Side-chain swaps in a minibinder against CPE1777

The UPF0473 protein CPE1777 of Clostridium perfringens posed a mixed chemical problem: its strands offered hydrophobic side chains and backbone hydrogen-bonding groups amid many acidic residues. All structures and binding outcomes described here were computed, and none was measured.

Target sequence: MNNDLQPIVLVDEEGIETTFNVVTKLDIEEKEYFLLSPEGEEDVVIAMQVVQDEDGEETLAPVENDFEIEMIEEAYATLFAEEE

Starting binder, 84 residues: NPPLSTLKVSPEQMKQIQMQVIIQMMEIIRKLFNKKVPKKARRKLRKRIKRLVLKLKEFIESSKVKEEAKEFKEELEEILKEIN

Folding the sequences together gives this model.
Amino acid sequence: MNNDLQPIVLVDEEGIETTFNVVTKLDIEEKEYFLLSPEGEEDVVIAMQVVQDEDGEETLAPVENDFEIEMIEEAYATLFAEEE
Amino acid sequence: NPPLSTLKVSPEQMKQIQMQVIIQMMEIIRKLFNKKVPKKARRKLRKRIKRLVLKLKEFIESSKVKEEAKEFKEELEEILKEIN
């Protein structure tokens, strides 16, 4: 069970497939962010928000606001550095 | 690697993402729970564990995988008993 972490293939609106590893979830000021890492690029972590498209279907939109990115990077670093 | 645009996610893929978040957070909590620390750091560690446990329980309750993650929720409740 704990070893059943499988990459997830997600497709953008142009049909381009990217495979992701799920890293974690962060909650910042009542907003929820899923952190995903492209397979083969373990140093890259992309923050995604769940948004609904015009048909009410869930999608994942990358966070592009610089202020939000800075908050997410700080929260992520704190999660792994909270030991004294 | 071009910037990612909005990604389509099926309900089954959202369940997979949520389950993997739960698995990853459980591993973090288990490592913290079993971590050996000096007496002066134990209270701070217990507070961090408690915070993570309560957040993960809340996430499980609101997730699409509440039933599939029932055993994780029970483990979280046992950890909470041990650190109080």

The binder began with its N-terminal loop and first helix against the target's strands. Each variant was built from the best design so far, called the parent sequence, and compared with it. Residues belong to the binder unless marked as the target's.

Variant 1. Arginine in place of loop Lys35, asparagine in place of loop Lys64 and, in helix 2, arginine in place of Lys44 and leucine in place of Phe59 lowered computed binding. Asn64 lost the salt bridge to target Glu58, and Leu59 no longer reached target Phe34. Arg35 switched from target Glu83 to Glu82, and Arg44 met the acidic tail, apparently without compensating. The parent sequence stayed.

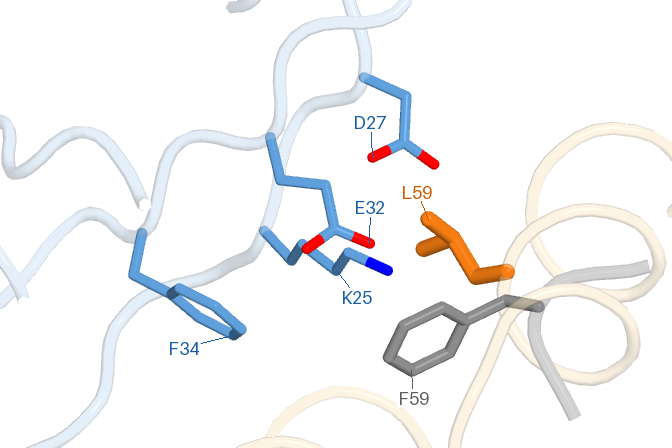
Leucine (orange) in place of Phe59 (gray), with target Lys25, Asp27, Glu32 and Phe34 in blue. Throughout, dashed lines are the polar contacts of just the one model drawn; only those that persist from model to model count as bonds in the text.

Variant 2. Proline in place of Leu4, alanine in place of Ser5, lysine in place of Gln16 and tyrosine in place of Phe72 were together predicted to be harmful and were dropped. In the loop, Pro4 kept target Ile46 and added Pro62, while Ala5 met target Asp12. The two helical positions made little contact before or after. Elsewhere, Gln24 lost its hydrogen bond to the backbone of target Val22, a possible cost.

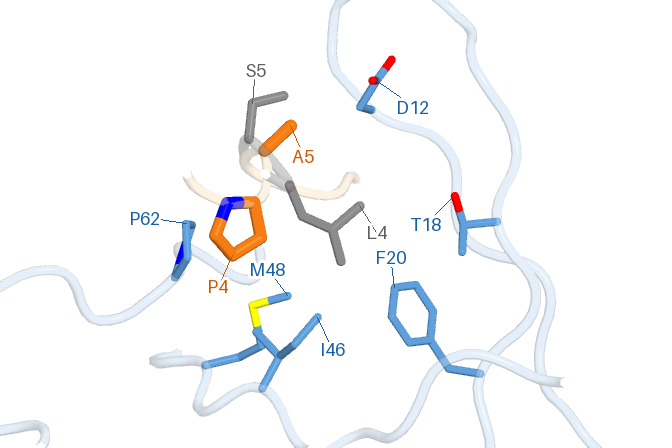
Proline in place of Leu4 and alanine in place of Ser5, with target Asp12, Ile46 and Pro62.

Variant 3. With glycine in place of Ser5, valine in place of Leu7 and tyrosine in place of Lys55, computed binding stayed about level. Position 5 remained peripheral, and the shorter Val7 exchanged target Phe20 for Val11 while keeping its backbone bond to target Leu60. Tyr55 in helix 2 gained hydrogen bonds to target Lys25 and Asp27, but the set brought no net benefit and was not kept.

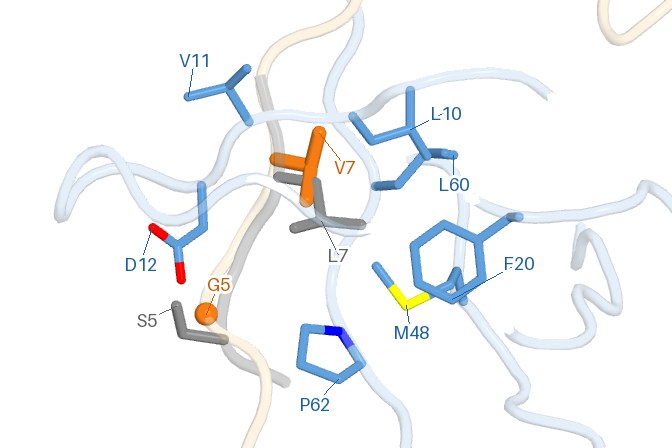
Valine in place of Leu7 and glycine in place of Ser5, with target Leu10, Met48 and Leu60.

Variant 4. Proline in place of Leu4, valine in place of Leu7 and leucine in place of Gln20 were predicted to be harmless. The binder sat differently, however: Pro4 left the target, and Val7 paired with the backbone of target Val9 and Val11. Leu20 in helix 1, lacking the amide that had bonded to target Gln6, lay against target Ile46 and Pro62. The parent sequence was retained.

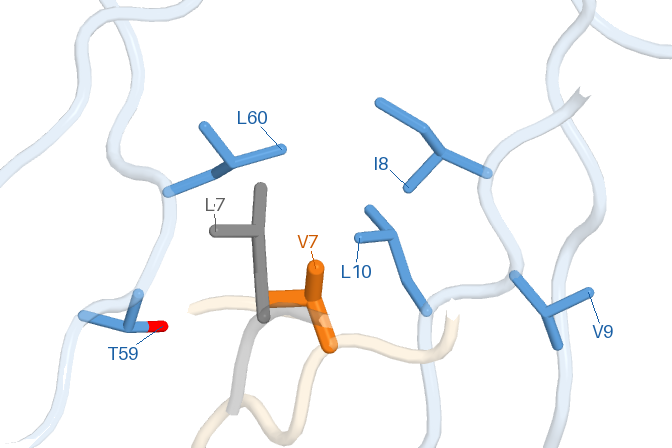
Valine in place of Leu7, with the old binder overlaid on the new pose beside target Val9, Leu10 and Leu60.

Variant 5. Glycine in place of Ser5, asparagine in place of Gln24 and arginine in place of Lys47 raised computed binding. In helix 1, Asn24 gave up target Leu5 but hydrogen-bonded to the backbone of target Val23 as well as Val22, suggesting that a shorter amide suited this strand. Gly5 only grazed the target and Arg47 made no lasting contact, though no swap was tested alone. All three entered the parent sequence.

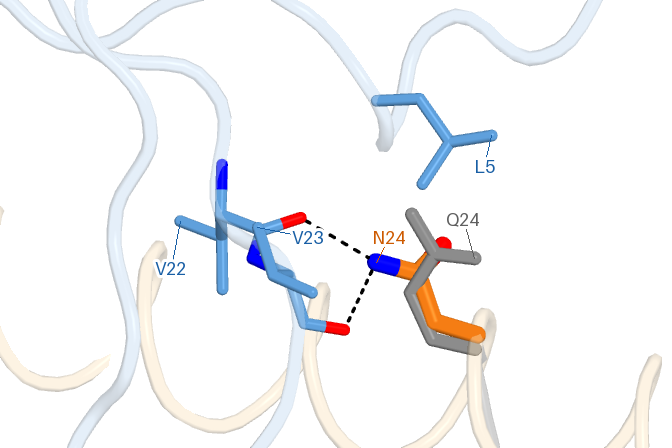
Asparagine in place of Gln24, with target Leu5, Val22 and Val23.

Variant 6. Carrying proline in place of Leu4, valine in place of Leu7 and valine in place of Phe59, this variant was expected to be a stronger binder. Pro4 preserved contact with target Phe20 and Ile46, while Val7 traded target Phe20 and Met48 for Val11 and Leu60. Val59 lost target Phe34. Proline and branched valine restrict backbone motion and may have steadied the loop here, although the pair brought no gain in variant 4. This became the parent sequence.

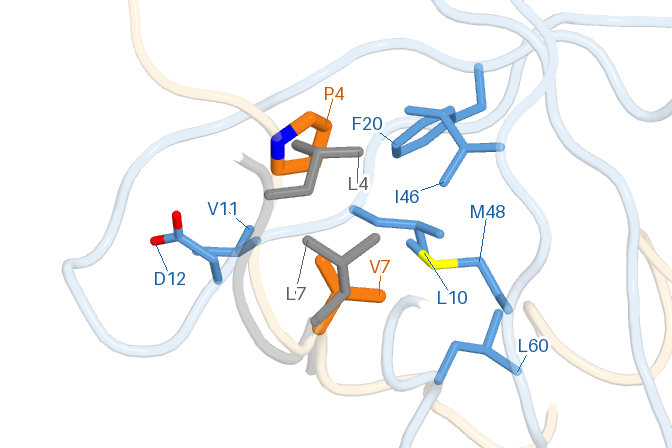
Valine in place of Leu7 and proline in place of Leu4, with target Leu10, Phe20, Ile46 and Leu60.

Variant 7. Phenylalanine in place of Met25, lysine in place of Arg48 and tyrosine in place of Lys55 made little predicted difference. Phe25 in helix 1 and Lys48 in helix 2 both settled against target Phe80. Tyr55 replaced a salt bridge to target Asp27 with a bond to its backbone, perhaps offsetting the added packing. None was carried forward.

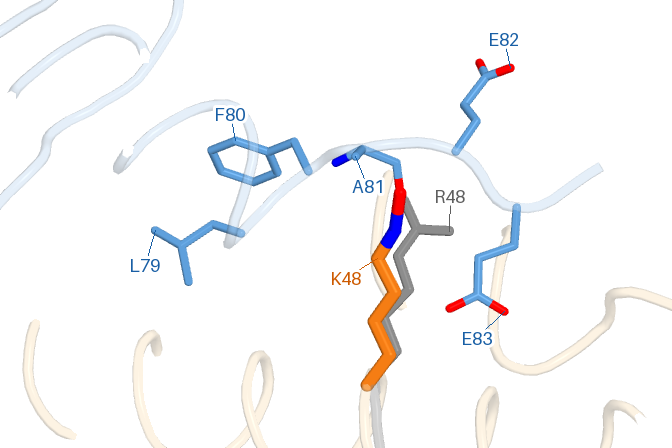
Lysine in place of Arg48, with target Phe80, Ala81 and Glu82.

Variant 8. Serine in place of Asn1, lysine in place of Glu27, lysine in place of Arg48 and isoleucine in place of Leu52 were predicted to be slightly helpful. In helix 2, Lys48 and Ile52 lay against target Phe80, relinquishing its neighbours. Ser1 at the terminus and Lys27 in helix 1 scarcely reached the target. The contacts did not clearly explain the small gain, and all four swaps were kept.

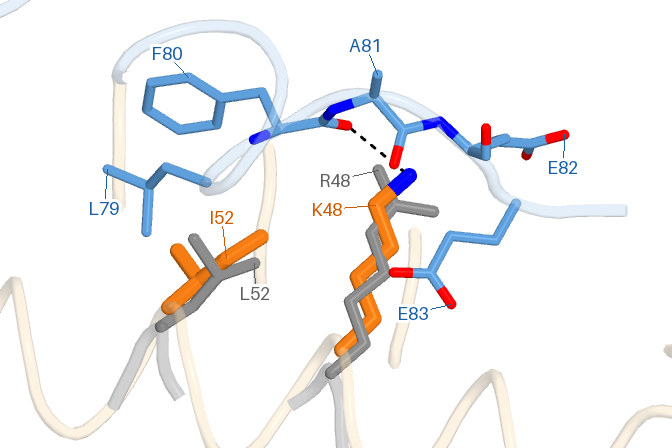
Lysine in place of Arg48 and isoleucine in place of Leu52, with target Leu79, Phe80 and Ala81.

Variant 9. With tyrosine in place of Ser1, histidine in place of Lys8, methionine in place of Gln20 and serine in place of Val21, computed binding fell steeply. No reliable complex emerged, and the variant was discarded. Gln20 had hydrogen-bonded to the backbone of target Asp4 and Gln6, which methionine's side chain could not do. That was a plausible cause, though Val21's packing against target Thr24, Lys25 and Phe34 was also at stake.

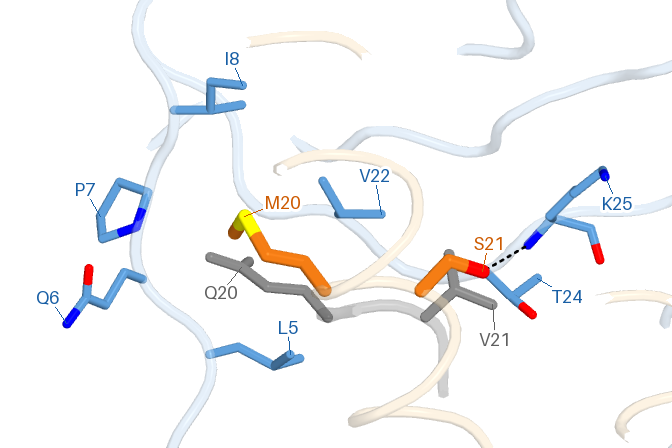
Methionine in place of Gln20 and serine in place of Val21, with target Gln6, Val22 and Lys25.

Variant 10. Isoleucine in place of Val7, leucine in place of Lys8 and valine in place of Arg51 gave what was expected to be a weaker binder. Ile7 reached target Phe20 and Met48 and Leu8 paired with the backbone of target Val11, but Pro4 lost its packing. Val51 could not reproduce arginine's bonds to the backbone of target Thr78 and Leu79, near a helix end where positive charge is generally favorable. Either loss may have mattered, and the parent sequence stood.

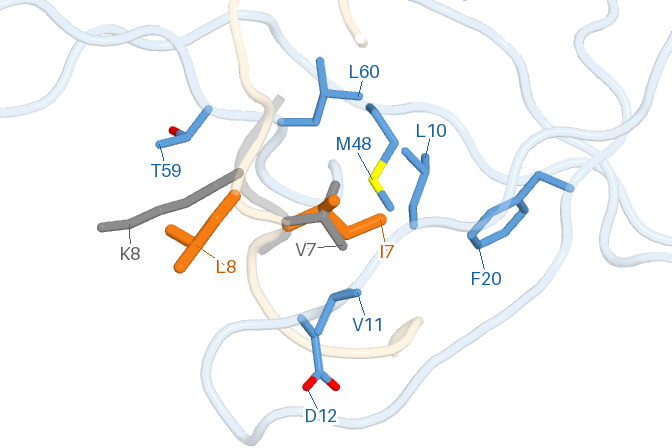
Isoleucine in place of Val7 and leucine in place of Lys8, with target Val11, Phe20 and Met48.

Variant 11. Isoleucine in place of Val7, lysine in place of Asn24 and arginine in place of Lys64 were predicted to be harmless, without displacing the parent sequence. Ile7 added target Met48, Lys24 kept the bond to the backbone of target Val22, and Arg64 kept the salt bridge to target Glu58. Isoleucine alone therefore seemed an unlikely explanation for variant 10.

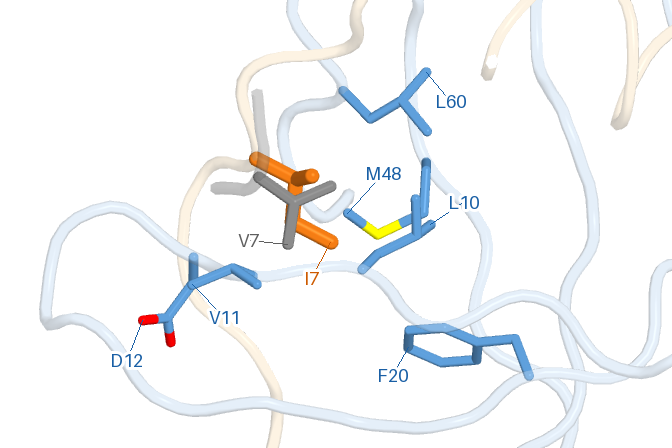
Isoleucine in place of Val7, with target Leu10, Val11, Asp12 and Met48.

Variant 12. Isoleucine in place of Val7, lysine in place of Asn24 and tyrosine in place of Phe72 left computed binding essentially unchanged. Ile7 and Lys24 again preserved their bonds to the target's backbone. In helix 3, Tyr72 left target Met1 and hydrogen-bonded to target Asn3, apparently an even trade. The swaps were set aside.

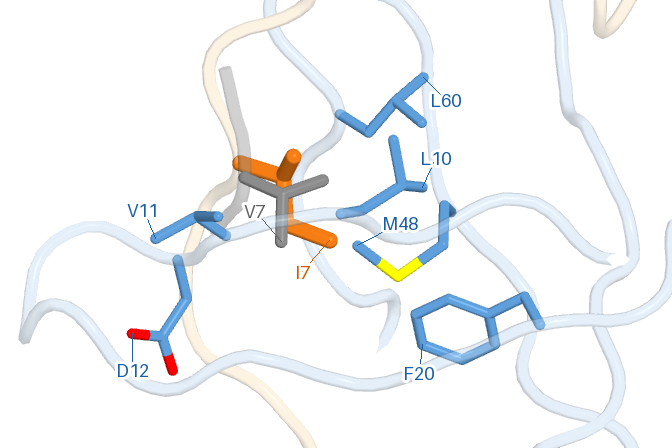
Isoleucine in place of Val7, with target Leu10, Met48 and Leu60.

Variant 13. Serine in place of Val9, asparagine in place of Ile23, valine in place of Ile28 and arginine in place of Lys44 were predicted to be very harmful. The binder could not be placed with confidence. In the parent sequence, which stayed, loop Val9 had covered target Leu60, while Ile23 and Ile28 in helix 1 had met target Leu5 and Phe80, respectively. Making these side chains polar or smaller probably undermined several hydrophobic patches at once.

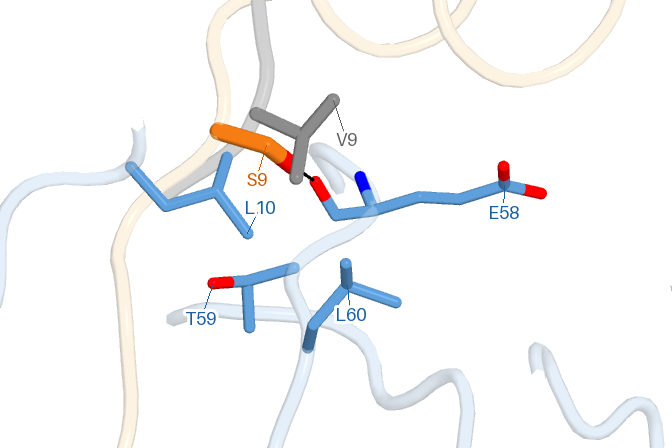
Serine in place of Val9, with target Leu10, Glu58 and Leu60.

Variant 14. With valine in place of Gln13, serine in place of Val21, and isoleucine in place of both Lys27 and Val59, computed binding hardly moved. In helix 1, Val13 lost the bond to target Val9, Ser21 retained only target Thr24, and Ile27 gained target Leu5. Ile59 still touched target Lys25. The set was not kept, but it suggested that Ser21 alone had not caused the collapse in variant 9.

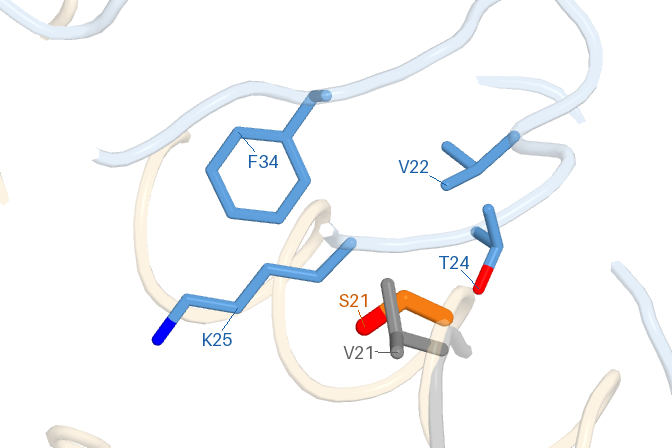
Serine in place of Val21, with target Thr24, Lys25 and Phe34.

Variant 15. Methionine in place of Val7, serine in place of Gln16, and tryptophan in place of both Gln18 and Asn24 sent computed binding sharply down. No dependable arrangement was found, and the swaps were dropped. Val7 and Asn24 had bonded to the target's backbone, while Gln16 and Gln18 had rested on target Ile8 and Phe34. Two bulky rings may have crowded helix 1 off the strands, though the cause was not isolated.

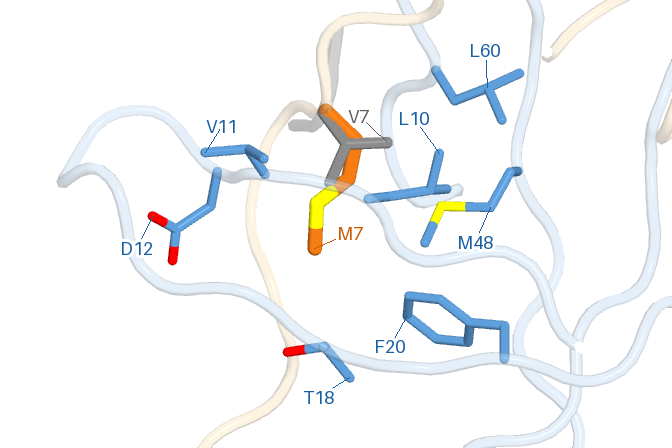
Methionine in place of Val7, with target Leu10, Phe20, Met48 and Leu60.

Variant 16. Isoleucine in place of Lys8, methionine in place of Lys27, asparagine in place of Lys35 and tyrosine in place of Lys55 were predicted to be neutral overall. Salt bridges to target Glu82 and Asp27 disappeared, and position 8 stayed marginal. Hydrogen bonds from Tyr55 to target Lys25 and Asp27, plus Met27's contact with target Leu5, may have compensated. The parent sequence remained.

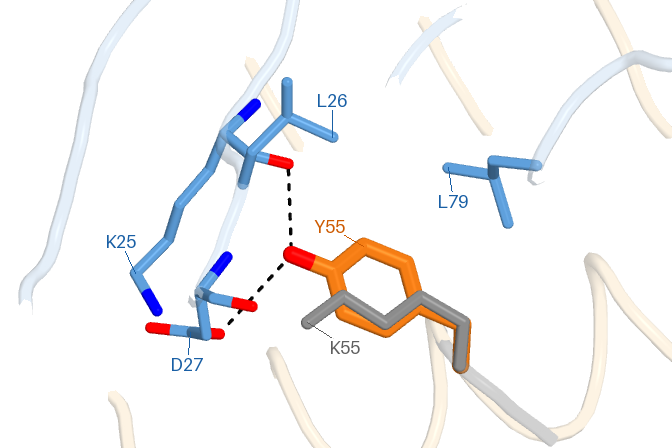
Tyrosine in place of Lys55, with target Lys25, Asp27 and Leu79.

The best design was variant 8, which also carried the swaps of variants 5 and 6. It was expected to be a far stronger binder than the start, with a confidently modelled interface.

Final sequence: SPPPGTVKVSPEQMKQIQMQVIINMMKIIRKLFNKKVPKKARRKLRRKIKRIVLKLKEVIESSKVKEEAKEFKEELEEILKEIN

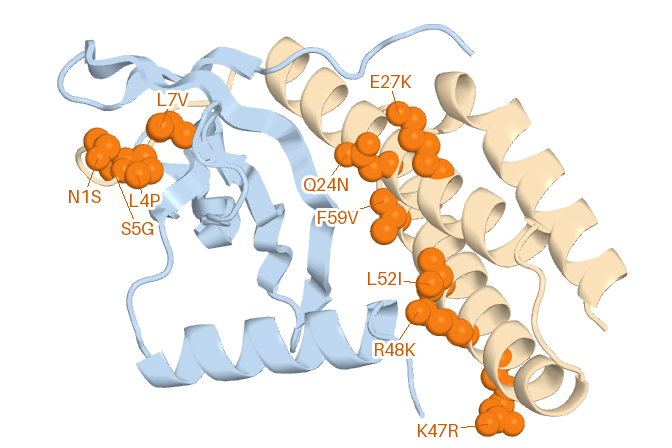
The final complex, with the target pale blue, the binder pale orange and side chains that differ from the start as orange spheres.

The predictions favored a loop that paired its backbone with target Leu60 and Glu58 while covering nearby hydrophobic residues, using proline at 4, valine or isoleucine at 7 and valine at 9. In helix 1, the favored design set Ile17, Ile23 and Ile28 against nonpolar side chains and offered hydrogen-bond donors to the target's backbone: glutamine at 20 and asparagine at 24, where lysine was also tolerated. Lys48, Arg51 and Ile52 gathered around target Leu79 and Phe80, either lysine or arginine at 64 paired with target Glu58, and position 59 needed no aromatic ring.

The predictions disfavored sets that made positions 9 and 23 polar, put tryptophan at 18 and 24, or removed the positive charge at 51 or 64. Nonpolar replacements for Gln20 accompanied a shifted or unreliable complex. Because the swaps always came in groups, each of these single-position preferences remained an inference.